# Side-chain replacements in a minibinder against a YbaB/EbfC family protein

The target, a YbaB/EbfC family nucleoid-associated protein from Micromonosporaceae, was represented by the sequence: MSINQEQLNHLRQQALALQAEVANVQEAMNATEVTGVAADGQVTVTMTAAGEFLSVHLDPNVLEDNPADEVEALILAALRDATAQLKDHAAQRTGAISSVLDRLRAS

The starting design was a 75-residue minibinder: NEEEEEEDDEEELELIEEIIEEFESMEEELESLLSKLKSKGGGFVPYDKPKLFKEVLEQLKAFKKFLKKYKRENQ

Structure prediction before any mutation:
């Protein structure tokens, strides 16, 4: 026996853990939608975890009550809220992947 | 060691082959993920860490290359 059996089992366990985390990312990209909000929900933007923009909705009062530059700022705020939510989800998933990768490199 | 007995070497080589197959499956999933990130790019990419995913892929390929070399040298 030239290779340590314990080392082989360790590599297998780490491969399975990494596979699970990659699968979690792919599932999130396929299924996750978020809604970013501004102006107490009067402006919303919906997008996917894959970065696909789905819709923008403006309450009619937003256009009536605000000049164009304020409406533009509200849309941008809703976009930033949506992307912040997605960044938080992605950071959790990539952090898990990074942890497994670090264990593989330390082996 | 490369000069170990064939019975023990056969079990070891079967285990190594299973690990290689697991790494190949992960490589396919990672390449699919990287492809999805490229096709969905437009200005915002929530998984904006392509370097991390590429590093994972490179590490898996390095381990697989090592295991394949070991398998060839031990039959």
């Amino acid at each position: 026996m030239s290779i340590n059996q314990e080392q082989l089992n360790h590599l297998r366990q780490q491969a399975l853990a990494l596979q699970a985390e990659v699968a979690n990312v792919q599932e999130a990209m396929n299924a996750t939608e978020v809604t970013g909000v501004a102006a107490d929900g009067q402006v919303t933007v919906t997008m996917t975890a894959a970065g696909e923009f789905l819709s923008v909705h403006l309450d009619p009062n937003v256009l009536e009550d605000n000049p164009a530059d304020e409406v533009e700022a509200l849309i941008l705020a809703a976009l930033r809220d949506a992307t912040a939510q997605l960044k938080d989800h992605a950071a959790q998933r990539t952090g898990a992947i990074s942890s497994v990768l670090d264990r593989l490199r330390a082996s | 060691n490369e000069e170990e007995e064939e019975e023990d070497d056969e079990e070891e080589l079967e285990l190594i082959e299973e690990i290689i197959e697991e790494f190949e499956s992960m490589e396919e999933e990672l390449e699919s993920l990287l492809s999805k990130l490229k096709s969905k790019g437009g200005g915002f990419v929530p998984y904006d860490k392509p370097k991390l995913f590429k590093e994972v892929l490179e590490q898996l390929k390095a381990f697989k290359k090592f295991l394949k070399k070991y398998k060839r040298e031990n039959q």

The site lay mainly along two helical stretches of the target. One presented Leu8, Leu11, Leu18, Val22, Val25 and Met29, a hydrophobic track flanked by Arg12; the other ran from Thr83 through Ala90, Thr94 and Ile97 to Arg105. The binder met them with two helices and a connecting loop. All structures and outcomes were computed, and none was checked by experiment. Each trial modified the best design so far, termed the parent.

## Trial 1. E4Q and L15I

The E4Q/L15I variant's predicted binding paralleled that of the parent, which was retained. Binder position 4 made no persistent contact with either side chain. Ile15 lost the contact that leucine had made with target Leu8, apparently at little cost.

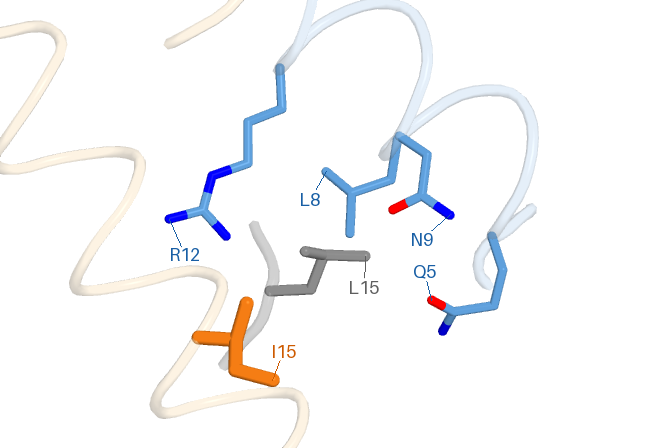
L15I beside target Leu8, Asn9 and Arg12, with the old side chain gray, the new one orange and target residues blue. Each close-up shows one of several predicted models, with close polar atoms joined by dashes; the text follows the consensus of the predictions, so the two can differ.

## Trial 2. L52F

Following L52F, predicted affinity increased, and the variant became the parent. In the binder's second helix, Leu52 had touched target Thr94, Ile97 and Ser98; phenylalanine kept the first two, perhaps covering them more fully with its broad ring. The first helix gained contacts with target Leu8, Asn9 and Leu11, while losses elsewhere included binder Glu55's salt bridge to target Arg105.

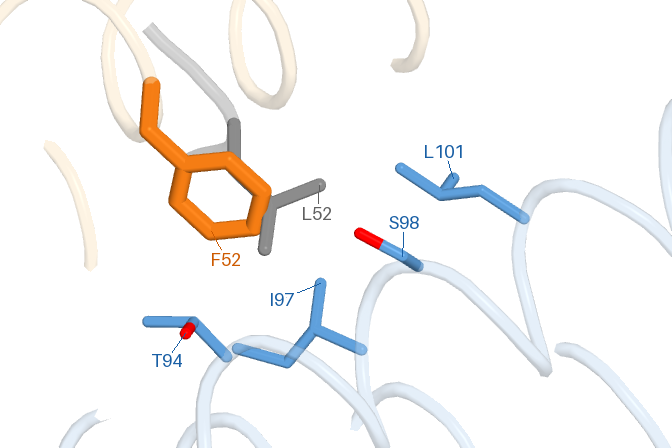
L52F with target Thr94, Ile97, Ser98 and Leu101.

## Trial 3. L37M and P46E

The sequence containing L37M and P46E was predicted to bind far more loosely and could not be placed reliably. Binder Leu37 had only grazed target Met29, whereas loop residue Pro46 rested against target Ala49 and Leu86. Glutamate may have loosened the loop and brought charge onto a nonpolar patch, although neither replacement was tested alone.

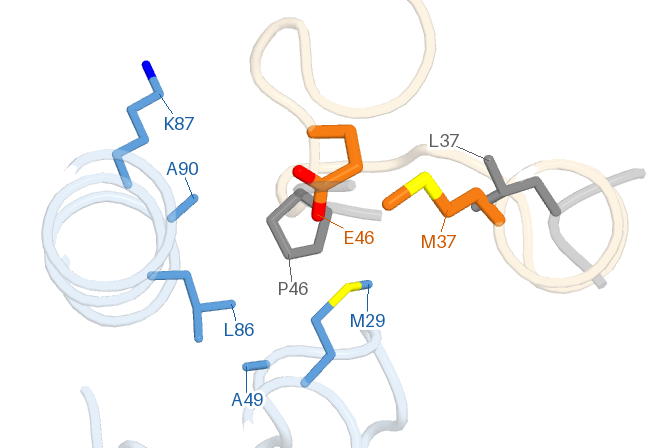
P46E and L37M with target Met29, Ala49 and Leu86.

## Trial 4. L15A and F53H

With L15A and F53H, the binder was expected to bind far less strongly, and no dependable complex emerged. Binder Leu15 had lain against target Leu8, Asn9 and Arg12, and binder Phe53 against target Thr94. Shortening one and making the other more polar plausibly reduced hydrophobic burial on both helices.

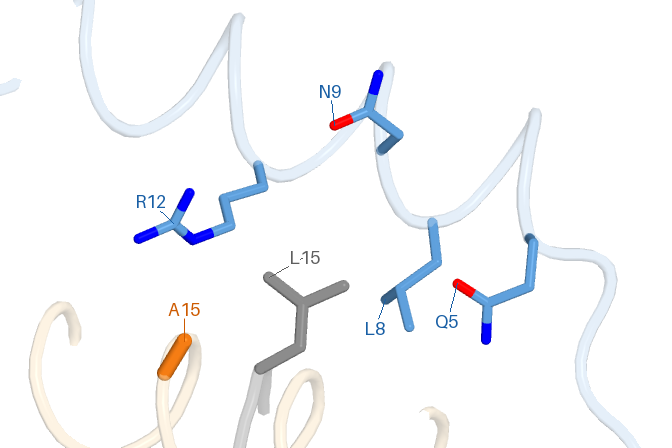
L15A with target Leu8, Asn9 and Arg12.

## Trial 5. M26F and Y70W

The binder bearing M26F and Y70W was predicted to adhere far worse than the parent, in no well-defined orientation. Its Met26 had contacted target Leu18 and Gln19, while its Tyr70 touched target Ser2 and Ile3, hydrogen-bonding to the latter's backbone. Either bulkier side chain might have fitted poorly, and tryptophan also lacked the tyrosine hydroxyl.

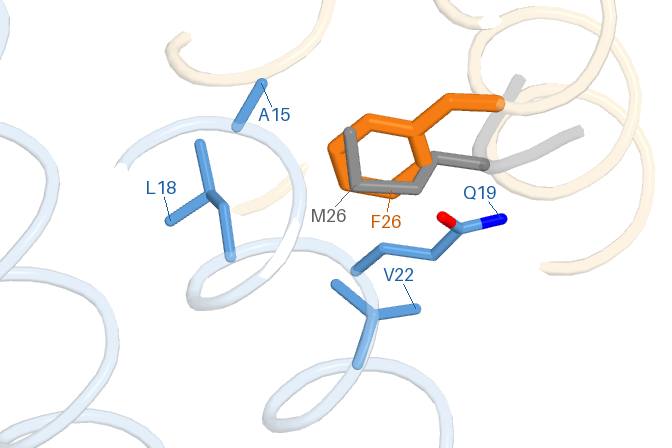
M26F with target Ala15, Leu18, Gln19 and Val22.

## Trial 6. I16F and P46Y

The I16F/P46Y variant underperformed the parent in modelled binding. Binder Phe16 kept target Leu8 and added Ile3, while binder Tyr46 kept target Leu86 and exchanged Ala49 for Thr83 and Lys87. However, binder Leu15, Ile19 and Phe44 lost contacts, suggesting that accommodating the rings disturbed neighbouring packing.

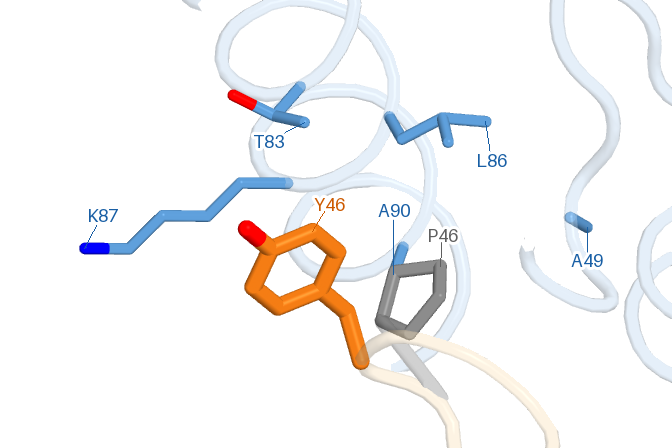
P46Y with target Ala49, Thr83, Leu86 and Lys87.

## Trial 7. E22Q and F44N

After E22Q and F44N, computed affinity fell sharply, leaving the binding mode uncertain. Binder Glu22 had formed a salt bridge with target Arg12 and touched Leu16; binder Phe44 had nestled among target Met47, Thr83, Leu86 and Lys87. Small, polar asparagine probably suited that patch poorly, but its effect was not separated from the loss of charge.

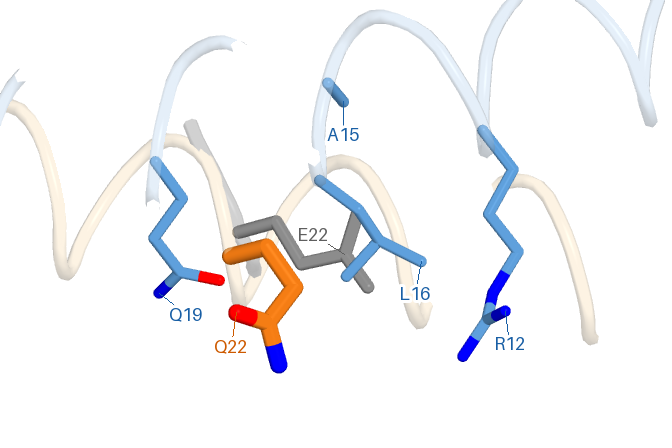
E22Q, overlaid on the parent's pose, with target Arg12 and Leu16.

## Trial 8. E4A

The sequence containing E4A bound far more loosely in the prediction and had no reliable placement. Binder Glu4 had made no lasting contact with the target, so the contacts did not explain this result.

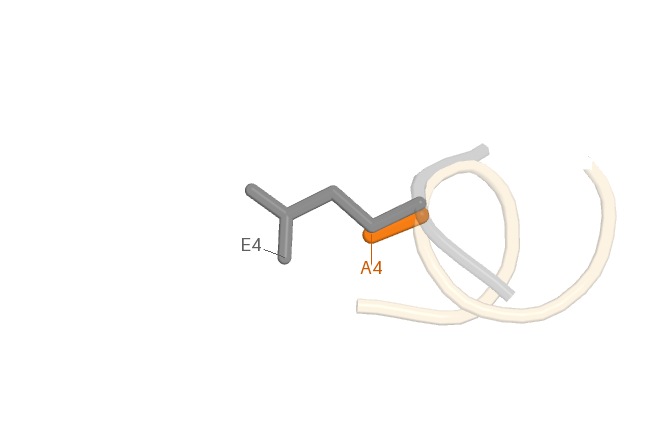
E4A, overlaid on the parent's pose, with no target residue close enough to draw.

## Trial 9. E12L

Edited by E12L, the binder was expected to bind much less strongly, and its position became uncertain. Its Glu12 had leaned on target Leu8, seemingly a suitable partner for leucine. That contact offered no clear explanation, though the carboxylate may have favored a partly exposed location.

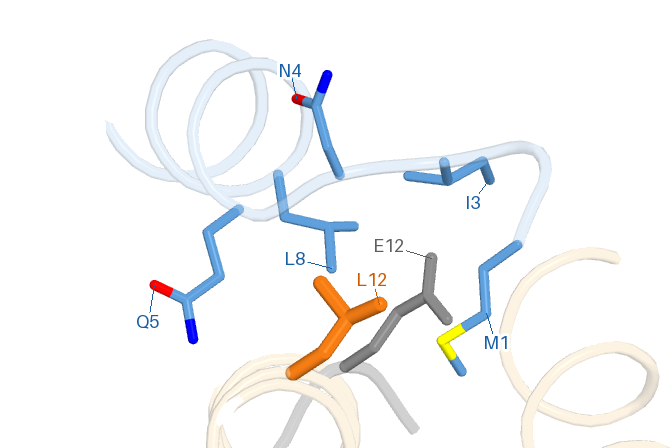
E12L with target Ile3, Gln5 and Leu8.

## Trial 10. E12L and Y47M

The binder bearing E12L and Y47M was modelled as adhering far worse, without a credible docked arrangement. Its Tyr47 had spanned both target helices, touching residues including Val25, Met29, Ala90 and Arg93. Because E12L, beside target Leu8, was already damaging alone, methionine's effect could not be judged.

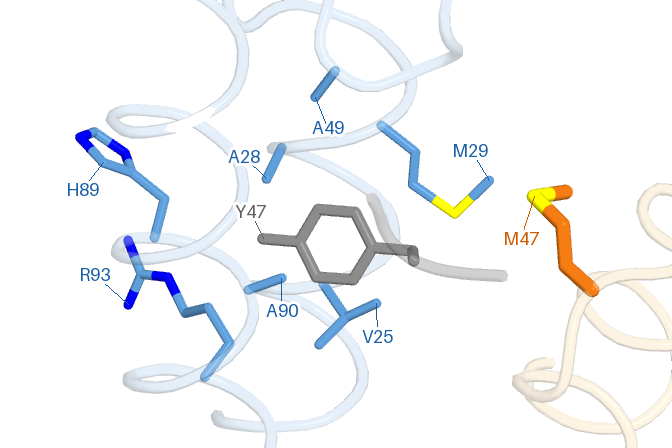
Y47M, overlaid on the parent's pose, with target Val25, Met29, Ala90 and Arg93.

## Trial 11. P46I and F52V

The P46I/F52V variant's predicted binding fell short of the parent's, and its geometry was unresolved. Valine may have been too short to cover target Thr94 and Ile97, consistent with trial 2. Removing the rigid proline beside target Ala49 and Leu86 could also have contributed.

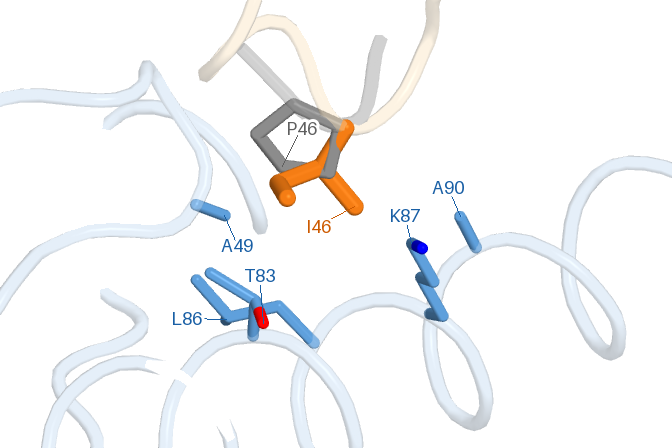
P46I with target Ala49, Leu86 and Lys87.

## Trial 12. I19Y and E22T

Following I19Y and E22T, predicted affinity decreased steeply, and no trustworthy complex was obtained. Binder Ile19 had sat against target Leu11 and Arg12, where tyrosine may have been too large. Threonine, a poor helix former, also removed binder Glu22's charge pairing with target Arg12.

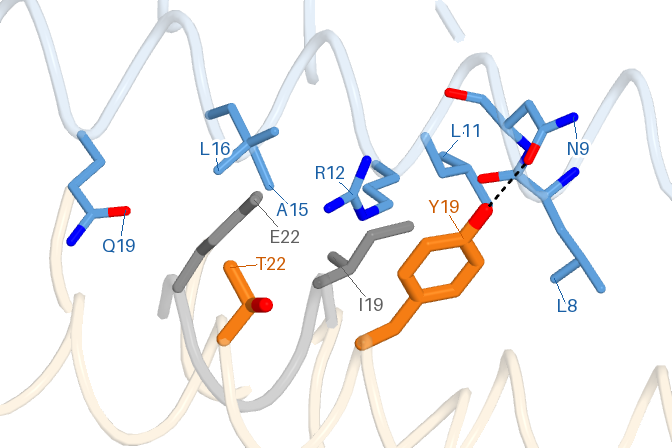
I19Y and E22T with target Leu11, Arg12 and Leu16.

## Trial 13. E73K

The sequence containing E73K was predicted to bind about as tightly as the parent, which was kept. Neither side chain at binder position 73 engaged the target consistently, which probably explained the tolerance of charge reversal.

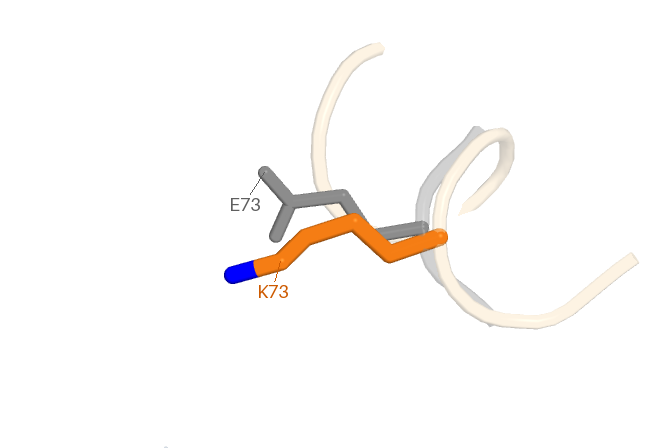
E73K, with no target residue close enough to draw.

## Trial 14. E22K and F44L

With E22K and F44L, the binder was expected to bind more strongly, and both replacements were carried forward. Binder Lys22 retained target Leu16 but lost the salt bridge to Arg12, against which binder Glu18 now packed. Binder Leu44 gave up phenylalanine's contacts and merely brushed target Gly51. Neither the old salt bridge nor the ring was therefore indispensable, although the contacts did not readily explain the gain.

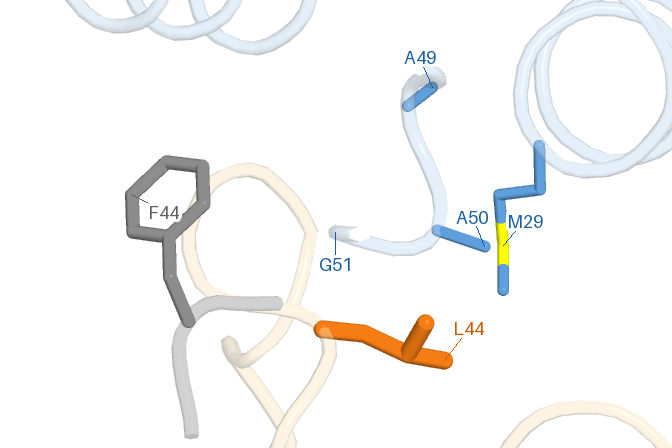
F44L, with the old binder overlaid on the new pose, near target Met29, Ala50 and Gly51.

## Trial 15. E18Y and F63L

The binder bearing E18Y and F63L was predicted to hold the target far worse than the parent, with no convincing fit. Tyrosine removed binder Glu18's salt bridge to target Arg12, and leucine offered less surface than binder Phe63 to target Leu104 and Arg105. Either loss could have been responsible.

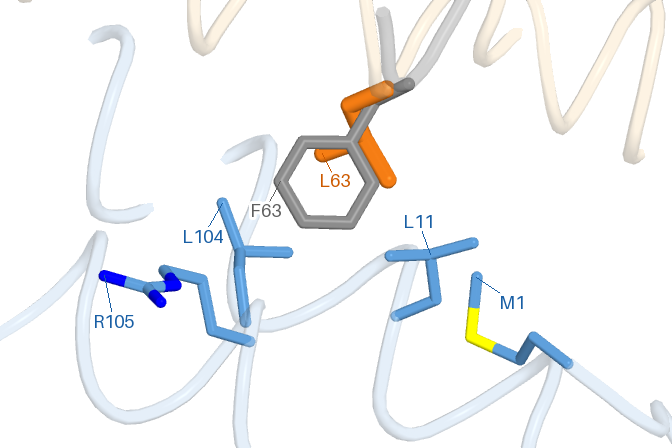
F63L, overlaid on the parent's pose, with target Leu11, Leu104 and Arg105.

## Trial 16. E29V and K49W

The E29V/K49W variant outperformed the parent in predicted binding and replaced it. Binder Val29 kept target Val22 and exchanged a backbone hydrogen bond with target Gln26 for packing. Binder Lys49 had hydrogen-bonded to target Thr94; tryptophan instead lay against target Val25, Met29, Ala90 and Thr94, taking over the first two from binder Tyr47. An indole spanning both helices plausibly improved burial, although the credit belonged to the pair.

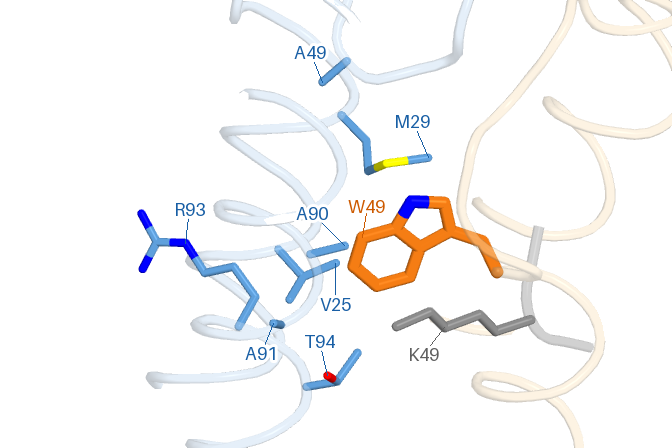
K49W with target Val25, Met29, Ala90 and Thr94.

## The resulting design and the target's preferences

The best design, predicted to bind far better than the start, combined E22K, E29V, F44L, K49W and L52F: NEEEEEEDDEEELELIEEIIEKFESMEEVLESLLSKLKSKGGGLVPYDWPKFFKEVLEQLKAFKKFLKKYKRENQ

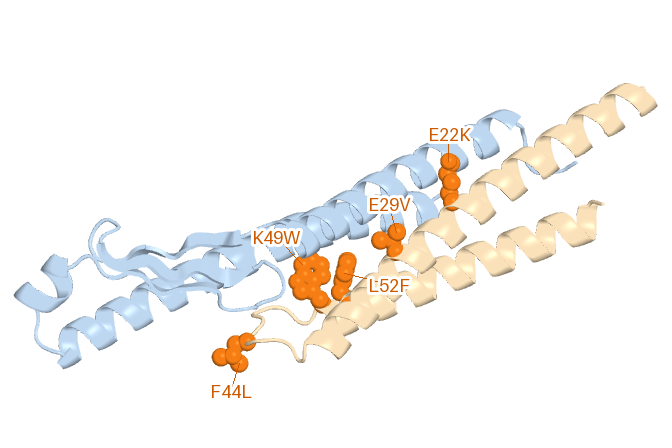
The final complex, with the target pale blue, the binder pale orange and side chains differing from the start as orange spheres.

The predictions favored a largely aliphatic face on the binder's first helix, with Leu15, Ile16, Ile19, Met26, Val29, Leu30, Leu33 and Leu37 following the target from Leu8 to Met29. Binder Glu18 and Lys40 supplied complementary charges to target Arg12 and Glu52, respectively. On the second helix, aromatics were favored: Trp49 between the target helices, Phe52 on target Thr94 and Ile97, and the retained Phe63 and Tyr70 near the target's termini. Only Phe52's benefit was isolated; Lys22 with Leu44, and Val29 with Trp49, were supported as pairs.

The predictions argued against alanine at binder position 4 and leucine at position 12. On the weaker evidence of paired replacements, they also favored keeping the binder's Pro46, avoiding polar residues at positions 44 and 53, and keeping aromatic rings away from positions 16, 18, 19 and 26.